Scientist: The surface this minibinder covers is an exposed strand and its flanking loops, beside a largely hydrophobic helix face. The target is a J domain-containing protein from Gammaproteobacteria.

Target sequence: MKISEISSLDDIQEYKKASNLRDDIQKLIFPLKTEASSDEELLSIVEFLKVKWLGFKEGPFVSRQAEFIYYLSQLEGKQRNRAIGITDEHYEDTTIARKWYKEVSQLVHPDKGGDATAFNVLRKLYEVMVDVKEDEDE

Starting binder sequence: QSEAEKMIAELEKAGLEIDINGEAGDDYDPSLSKLEQLQRYKENLESGKYPVPPEFAEYLILVLDYLIKEEQ

Predicted structure:
Amino acid sequence: MKISEISSLDDIQEYKKASNLRDDIQKLIFPLKTEASSDEELLSIVEFLKVKWLGFKEGPFVSRQAEFIYYLSQLEGKQRNRAIGITDEHYEDTTIARKWYKEVSQLVHPDKGGDATAFNVLRKLYEVMVDVKEDEDE
Amino acid sequence: QSEAEKMIAELEKAGLEIDINGEAGDDYDPSLSKLEQLQRYKENLESGKYPVPPEFAEYLILVLDYLIKEEQ
Repeated sequence: MKISEISSLDDIQEYKKASNLRDDIQKLIFPLKTEASSDEELLSIVEFLKVKWLGFKEGPFVSRQAEFIYYLSQLEGKQRNRAIGITDEHYEDTTIARKWYKEVSQLVHPDKGGDATAFNVLRKLYEVMVDVKEDEDE
Repeated sequence: QSEAEKMIAELEKAGLEIDINGEAGDDYDPSLSKLEQLQRYKENLESGKYPVPPEFAEYLILVLDYLIKEEQ
């Protein structure tokens, strides 16, 4: 059961069979905190969050930045390319490739709190898309 | 200014507040002043380090801007 599926006190009891609902909510809402402990208080928070964001996707990662650092630094090949949003159009249209490169750079560039290894992989992928390496490095 | 105050009231009504004292998570630095901690939270929301979605991050940033102004 996902937190976003909770809509009643019965759902809270079902969730609690497997997990600590308060702790799980607390991890999702940082930098907010809560002193909620009762099932009614927890349901009120879940209903508030449904209005603000619980209907949106919750990934297995702490953040989108962490997600993309993982993909670029730990995956390779087709699995990595799919995960970071590469399509055939990136190799056919430099405008699409450049927009994608700028967007992903905001997540993984070391100056943005990212990771140098992930950024180096990103840069090499971009160079293949725009063919800069063949024209300028060689 | 009433928009930020309404947002803070909404959070309080839901039993939520900004974690100034580091009670809730691992991303707290006790060496920072209150102002520095609020600024760090804002920077991390803007960069996407926290799991909150963009719409909620924008909501929290407006609250943080108000609190930062009050601390200055």

Colleague: The binder pairs a short strand with the target's and rests its helices and loops on either side. Every structure and outcome here is a computational prediction, and none comes from an assay.

Scientist: The first trial is G to K at position 15, a loop residue that hydrogen-bonds through its backbone to target T34. What happens?

Colleague: Predicted binding is unchanged, so the starting binder remains the working design. The lysine adds a backbone bond to target E35 and a salt bridge to E41, without evident benefit.

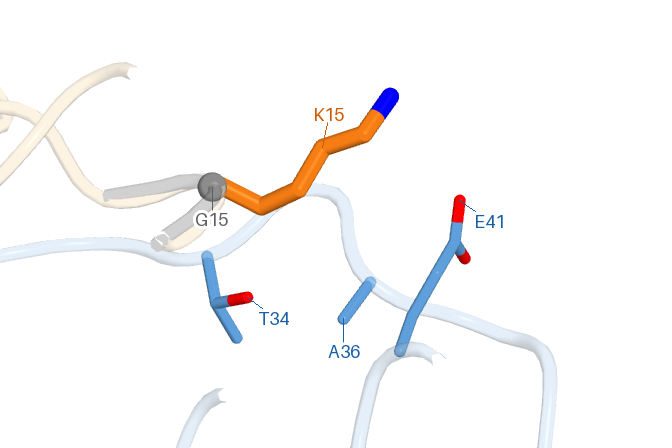
G to K at position 15 near target T34, A36 and E41, with the old residue gray, the new one orange and the target's residues blue. The close-ups each come from a single predicted structure, whose polar contacts are dashed; a bond that most other predictions lack is treated as absent in the text.

Scientist: What about L to Y at position 16, in the strand, with L to V at position 60, in the third helix? Both leucines touch target L32, and the first also meets I45 and F48.

Colleague: Computed binding goes down. No reliable pose emerges, so there are no contacts to explain why.

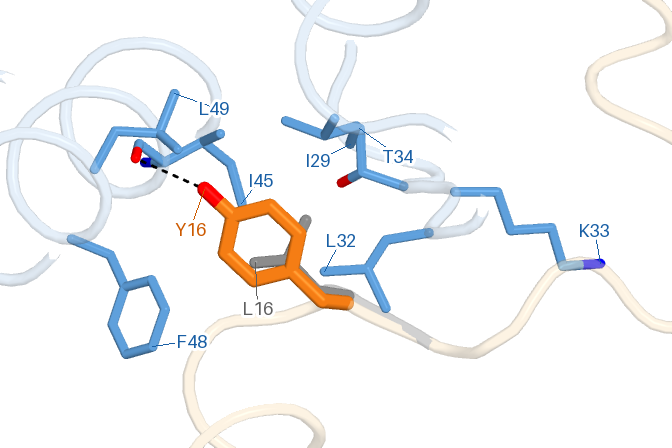
L to Y at position 16, with target L32, I45 and F48.

Scientist: Next come two loop edits, E to K at position 23 and P to I at position 53. The glutamate pairs with target K33 but lies near the like-charged E35, while the proline rests on target W53.

Colleague: The pair is predicted to be harmless, and is not kept. The lysine has no lasting contact, and the isoleucine still meets target W53. Losing both an attraction and a repulsion may even out.

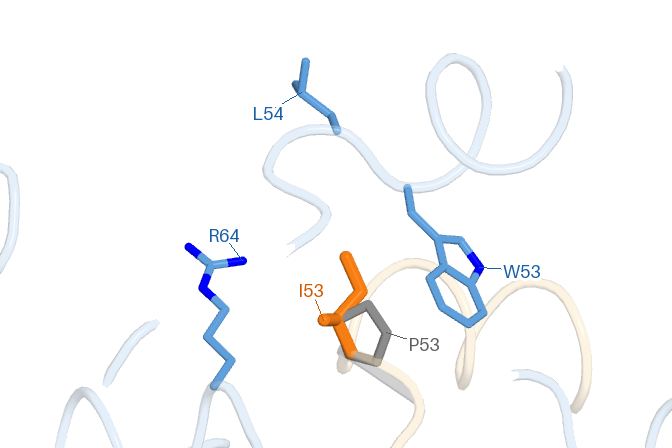
P to I at position 53, with target W53, L54 and R64.

Scientist: Suppose A to Y at position 14 accompanies G to K at position 15. The alanine, in the first helix, touches target F48, and the glycine bonds to target T34.

Colleague: Predicted binding is improved, and both edits enter the working design. The tyrosine covers target S44 and F48, and the lysine again engages E35 and E41. Since the lysine alone makes no difference, the ring's broader coverage probably matters, perhaps in concert with it.

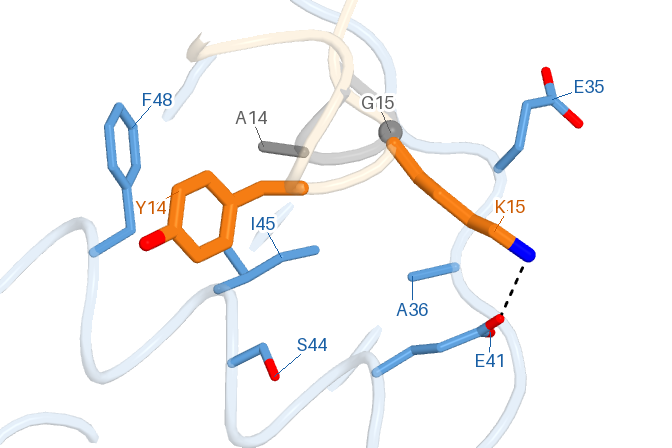
A to Y at position 14 and G to K at position 15, with target E35, E41, S44 and F48.

Scientist: And D to Q at position 26? That loop aspartate has no stable contact with the target.

Colleague: Computed binding goes up, and the edit is carried forward. The glutamine lies against target F30, as does binder A24 now. A longer, neutral side chain likely suits an aromatic surface better than a carboxylate does.

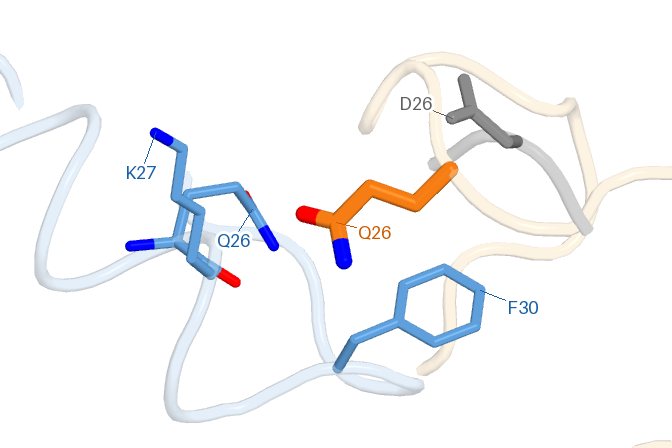
D to Q at position 26, with target Q26, K27 and F30.

Scientist: Take I to L at position 18 with D to K at position 19. The strand isoleucine grazes target P31 and L32. The aspartate just beyond it shares a backbone bond with target P31 and touches K33.

Colleague: This is expected to be a much weaker binder. The leucine meets target L32 and the lysine keeps the aspartate's contacts, but binder A24 leaves target Q26 and F30. A positive charge beside target K33 may be costly, though the edits aren't separated.

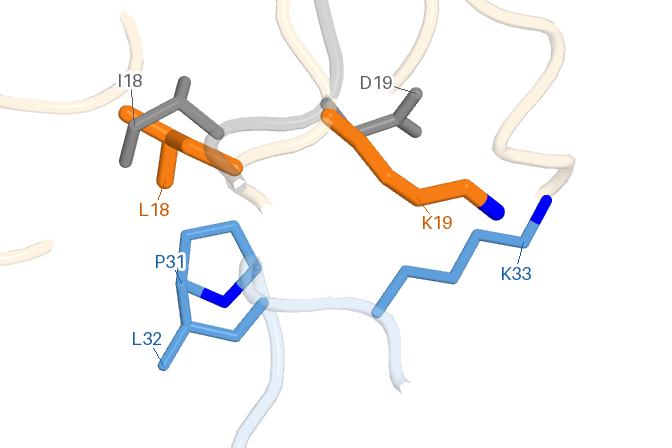
I to L at position 18 and D to K at position 19, with target P31, L32 and K33.

Scientist: How about A to S at position 24 and F to D at position 56? The loop alanine touches target Q26 and F30. The phenylalanine, in the third helix, sits among target L32, L49, K52 and W53.

Colleague: Predicted binding is reduced. The serine keeps only target Q26, while the aspartate touches W53 and L54 and bonds to the target backbone. Those bonds probably cannot repay swapping a ring for a charge in a hydrophobic patch.

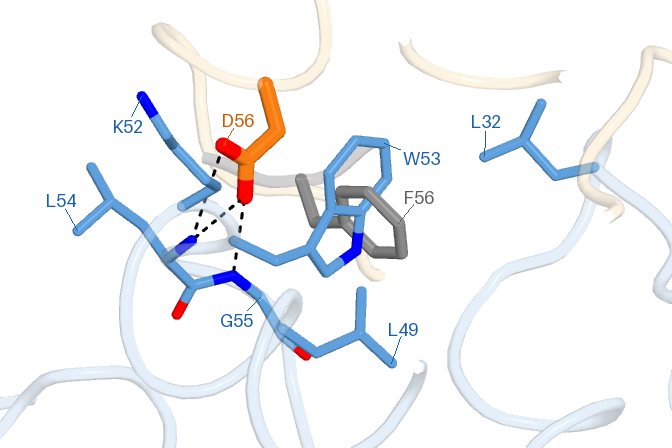
F to D at position 56, with target L32, L49, K52, W53 and L54.

Scientist: Consider K to I at position 15 with Y to Q at position 41. The lysine engages target T34 through A36 and E41, and the tyrosine, in the second helix, covers target F30 and P31.

Colleague: Together they are predicted to be harmful. The isoleucine lacks the salt bridge to target E41 and the backbone bond to E35, and the glutamine only brushes P31. Either loss could be responsible.

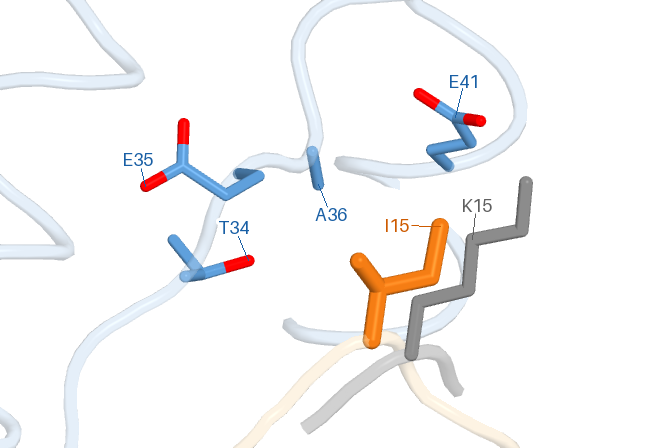
K to I at position 15, with target T34, E35, A36 and E41.

Scientist: What of E to W at position 10 and Y to H at position 50? The first-helix glutamate touches target F48 and forms a salt bridge with target K52. The loop tyrosine lies on target F30 and P31.

Colleague: Computed binding goes down sharply, and the binder shifts. The tryptophan meets target F56 instead, and the histidine retains only target F30. The lost salt bridge and thinner loop coverage may both contribute.

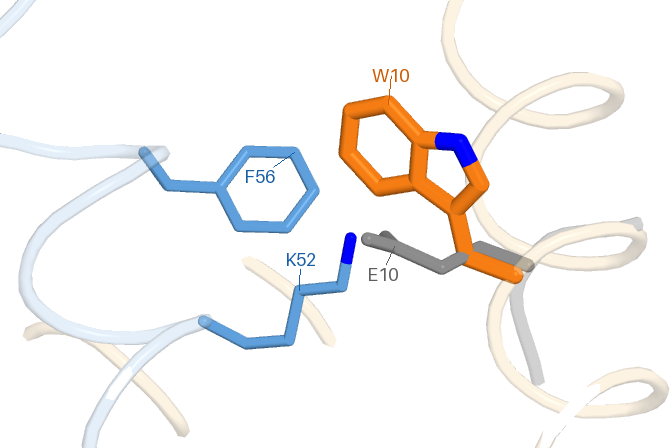
E to W at position 10, with target K52 and F56.

Scientist: Now A to V at position 24, which touches target Q26 and F30, with L to A at position 60, which touches target L32?

Colleague: A weaker binder is expected. The valine keeps the same partners, but the new alanine loses target L32 and only skims P31. Shortening the leucine plausibly leaves a gap.

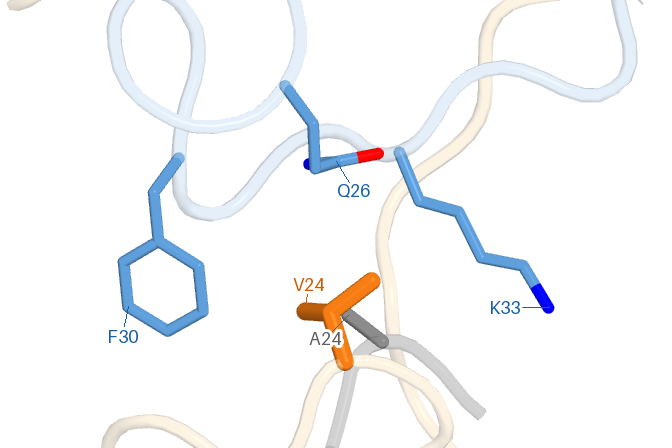
A to V at position 24, with target Q26, F30 and K33.

Scientist: Then there are G to F at position 25 and V to K at position 52, both in loops. The glycine has no regular partner, and the valine touches target I29 and W53.

Colleague: The pair is predicted to be helpful and joins the working design. The lysine preserves the valine's contacts and hydrogen-bonds to the backbone of target L28 and F30, while the phenylalanine finds no lasting contact. That suggests the lysine matters more, but neither edit is tried alone.

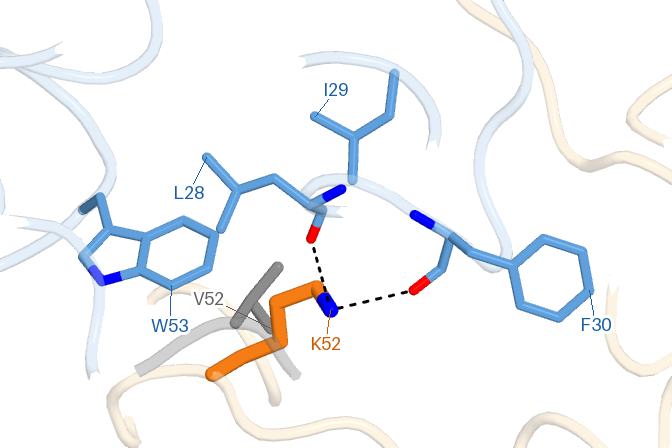
V to K at position 52, with target L28, I29, F30 and W53.

Scientist: What follows from L to T at position 16 and D to W at position 19? Here the leucine touches target T34, I45 and F48, and the aspartate meets target F30, P31 and K33.

Colleague: Predicted binding is greatly reduced, and the pose moves. The threonine bonds to target T34 but loses I45 and F48, and the tryptophan reaches target Q26. Binder E17 also loses its salt bridge to target K33. The strand seems less well anchored.

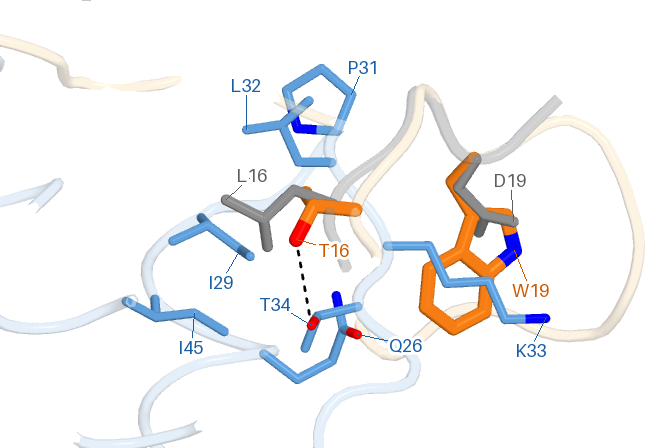
L to T at position 16 and D to W at position 19, with target Q26, K33, T34 and I45.

Scientist: And Q to E at position 1, at the tip of the chain, with no persistent target contact?

Colleague: Computed binding holds level, and the working design stays as it is. The glutamate finds no partner either, which is probably why.

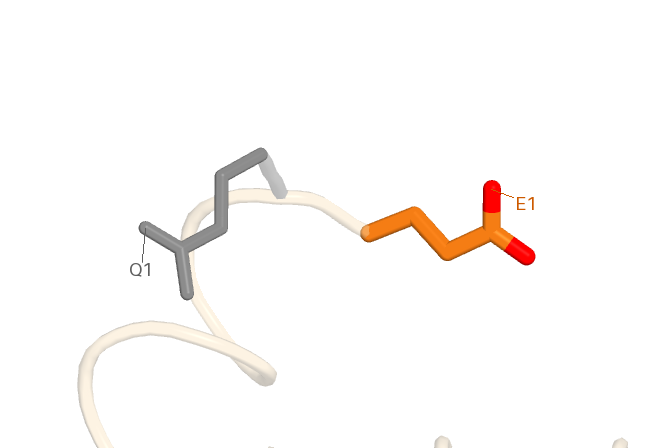
Q to E at position 1, with no target residue near enough to show.

Scientist: How does Y to M at position 14 fare? The tyrosine covers target S44 and F48.

Colleague: It is predicted to be harmful. The methionine keeps target F48 but not S44, and the binder settles differently. Alanine also misses that serine, so the broad ring appears to fit this helix face better than either.

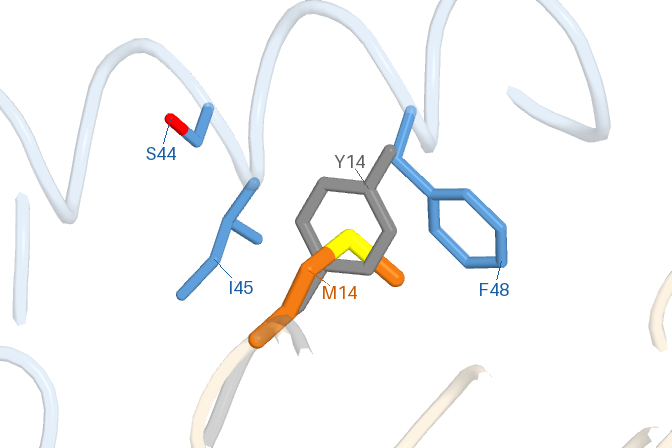
Y to M at position 14, with target S44, I45 and F48.

Scientist: Another trial combines F to Y at position 56 with L to M at position 60. The phenylalanine now contacts target F48, L49, K52 and W53, and the leucine contacts target L32.

Colleague: Computed binding goes down, with a change of pose. The methionine keeps target L32, but the tyrosine bonds to the backbone of target I29 and F30 and leaves target F48, L49 and K52. Its hydroxyl may draw the ring away from the helix.

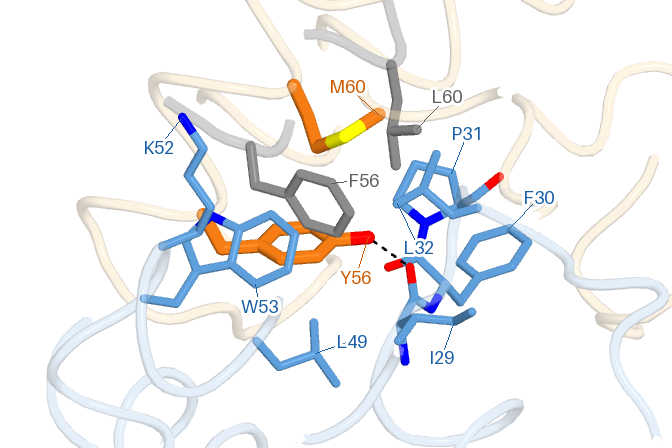
F to Y at position 56 and L to M at position 60, with target I29, F30, L32 and W53.

Scientist: What about K to G at position 15? The lysine bonds to target T34 and E35, touches A36 and pairs with E41.

Colleague: Predicted binding is reduced, and the glycine only grazes target K33 through E35. So the lysine counts in this design, although adding it to the starting binder makes no difference. Its value may depend on neighbors such as binder Y14.

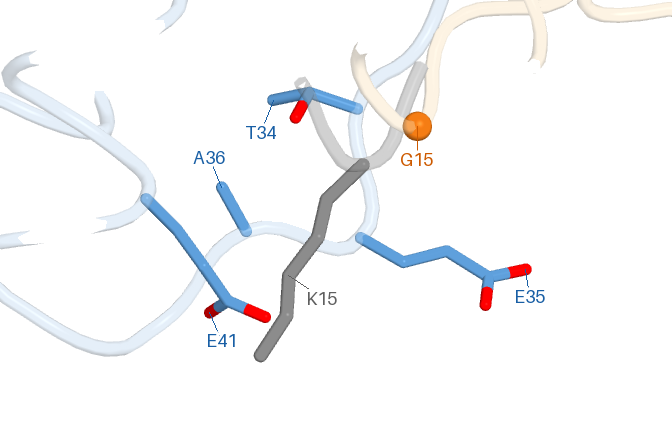
K to G at position 15, with target T34, E35, A36 and E41.

Scientist: Take Y to S at position 50 with P to K at position 54. The tyrosine covers target F30 and P31, and the proline, in the third helix, touches target Y71 and A83.

Colleague: That is expected to be a weaker binder. The serine hardly reaches target F30, and the lysine has no stable partner. Lost nonpolar contact at either site could explain it.

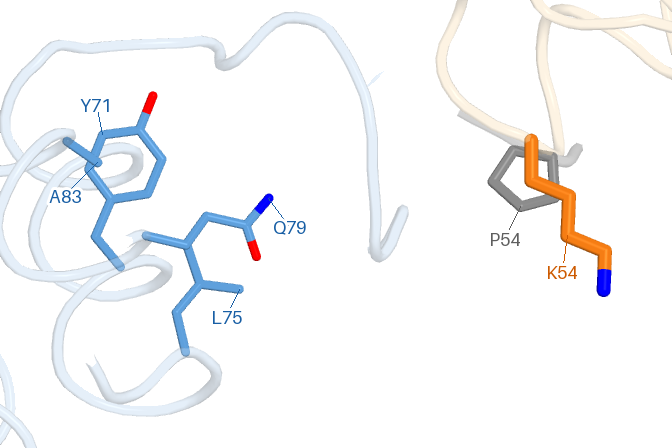
P to K at position 54, with target Y71, L75, Q79 and A83.

Scientist: And Q to D at position 26 with K to A at position 52? The glutamine now bonds to target Q26 and touches F30. The lysine bonds to the backbone of target L28 and F30 and lies along I29 and W53.

Colleague: Computed binding drops. The aspartate loses contact, and the alanine just brushes target W53. This fits the earlier preference for glutamine at position 26, though the lysine's share can't be separated out.

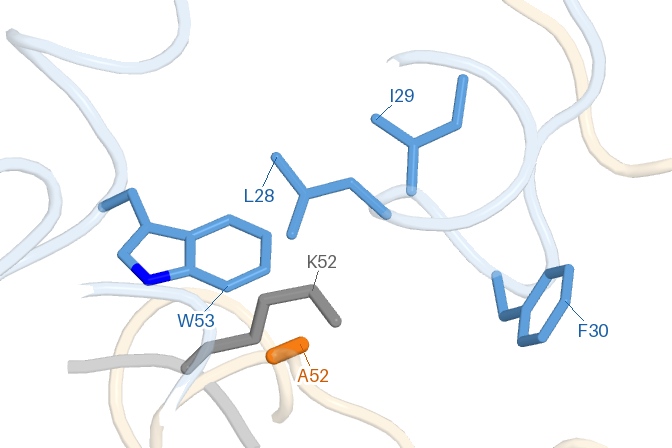
K to A at position 52, with target L28, I29, F30 and W53.

Scientist: Which design comes out best overall?

Colleague: The working design carrying Y14, K15, F25, Q26 and K52, whose predicted binding is greatly improved over the start.

Its sequence is: QSEAEKMIAELEKYKLEIDINGEAFQDYDPSLSKLEQLQRYKENLESGKYPKPPEFAEYLILVLDYLIKEEQ

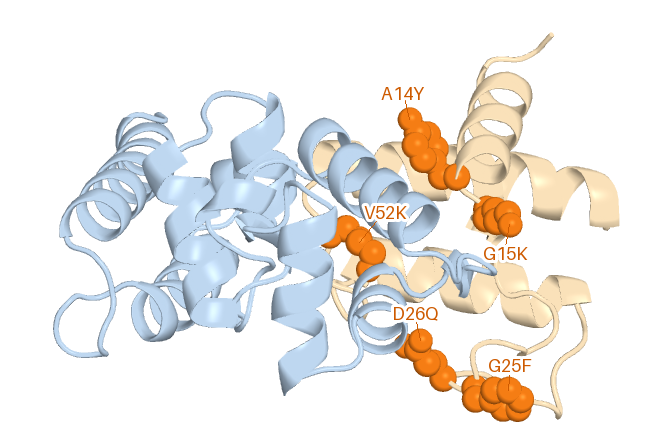
The final complex, with the target pale blue, the binder pale orange and the side chains that differ from the start as orange spheres.

Scientist: So what does this target want from a binder?

Colleague: The predictions favor a strand paired along target P31 to E35, with nonpolar cover on both sides. Single edits give the clearest preferences: a tyrosine at binder position 14 over target S44 and F48, a lysine at 15 toward target E41, and a neutral glutamine at 26 against target F30.

Paired edits support the rest less directly. They favor hydrophobic binder L16, F56 and L60 against target L32 and the helix face, aromatic binder Y41 and Y50 over target F30 and P31, and binder P54 against target Y71. They also favor acidic binder E10 and D19 near the target's lysines, and a long lysine at position 52 reaching the target backbone.

They argue against shrinking those hydrophobic side chains, adding polarity at position 56, or replacing those acids with bulky or positive residues. New hydrogen bonds do not appear to make up for lost hydrophobic packing.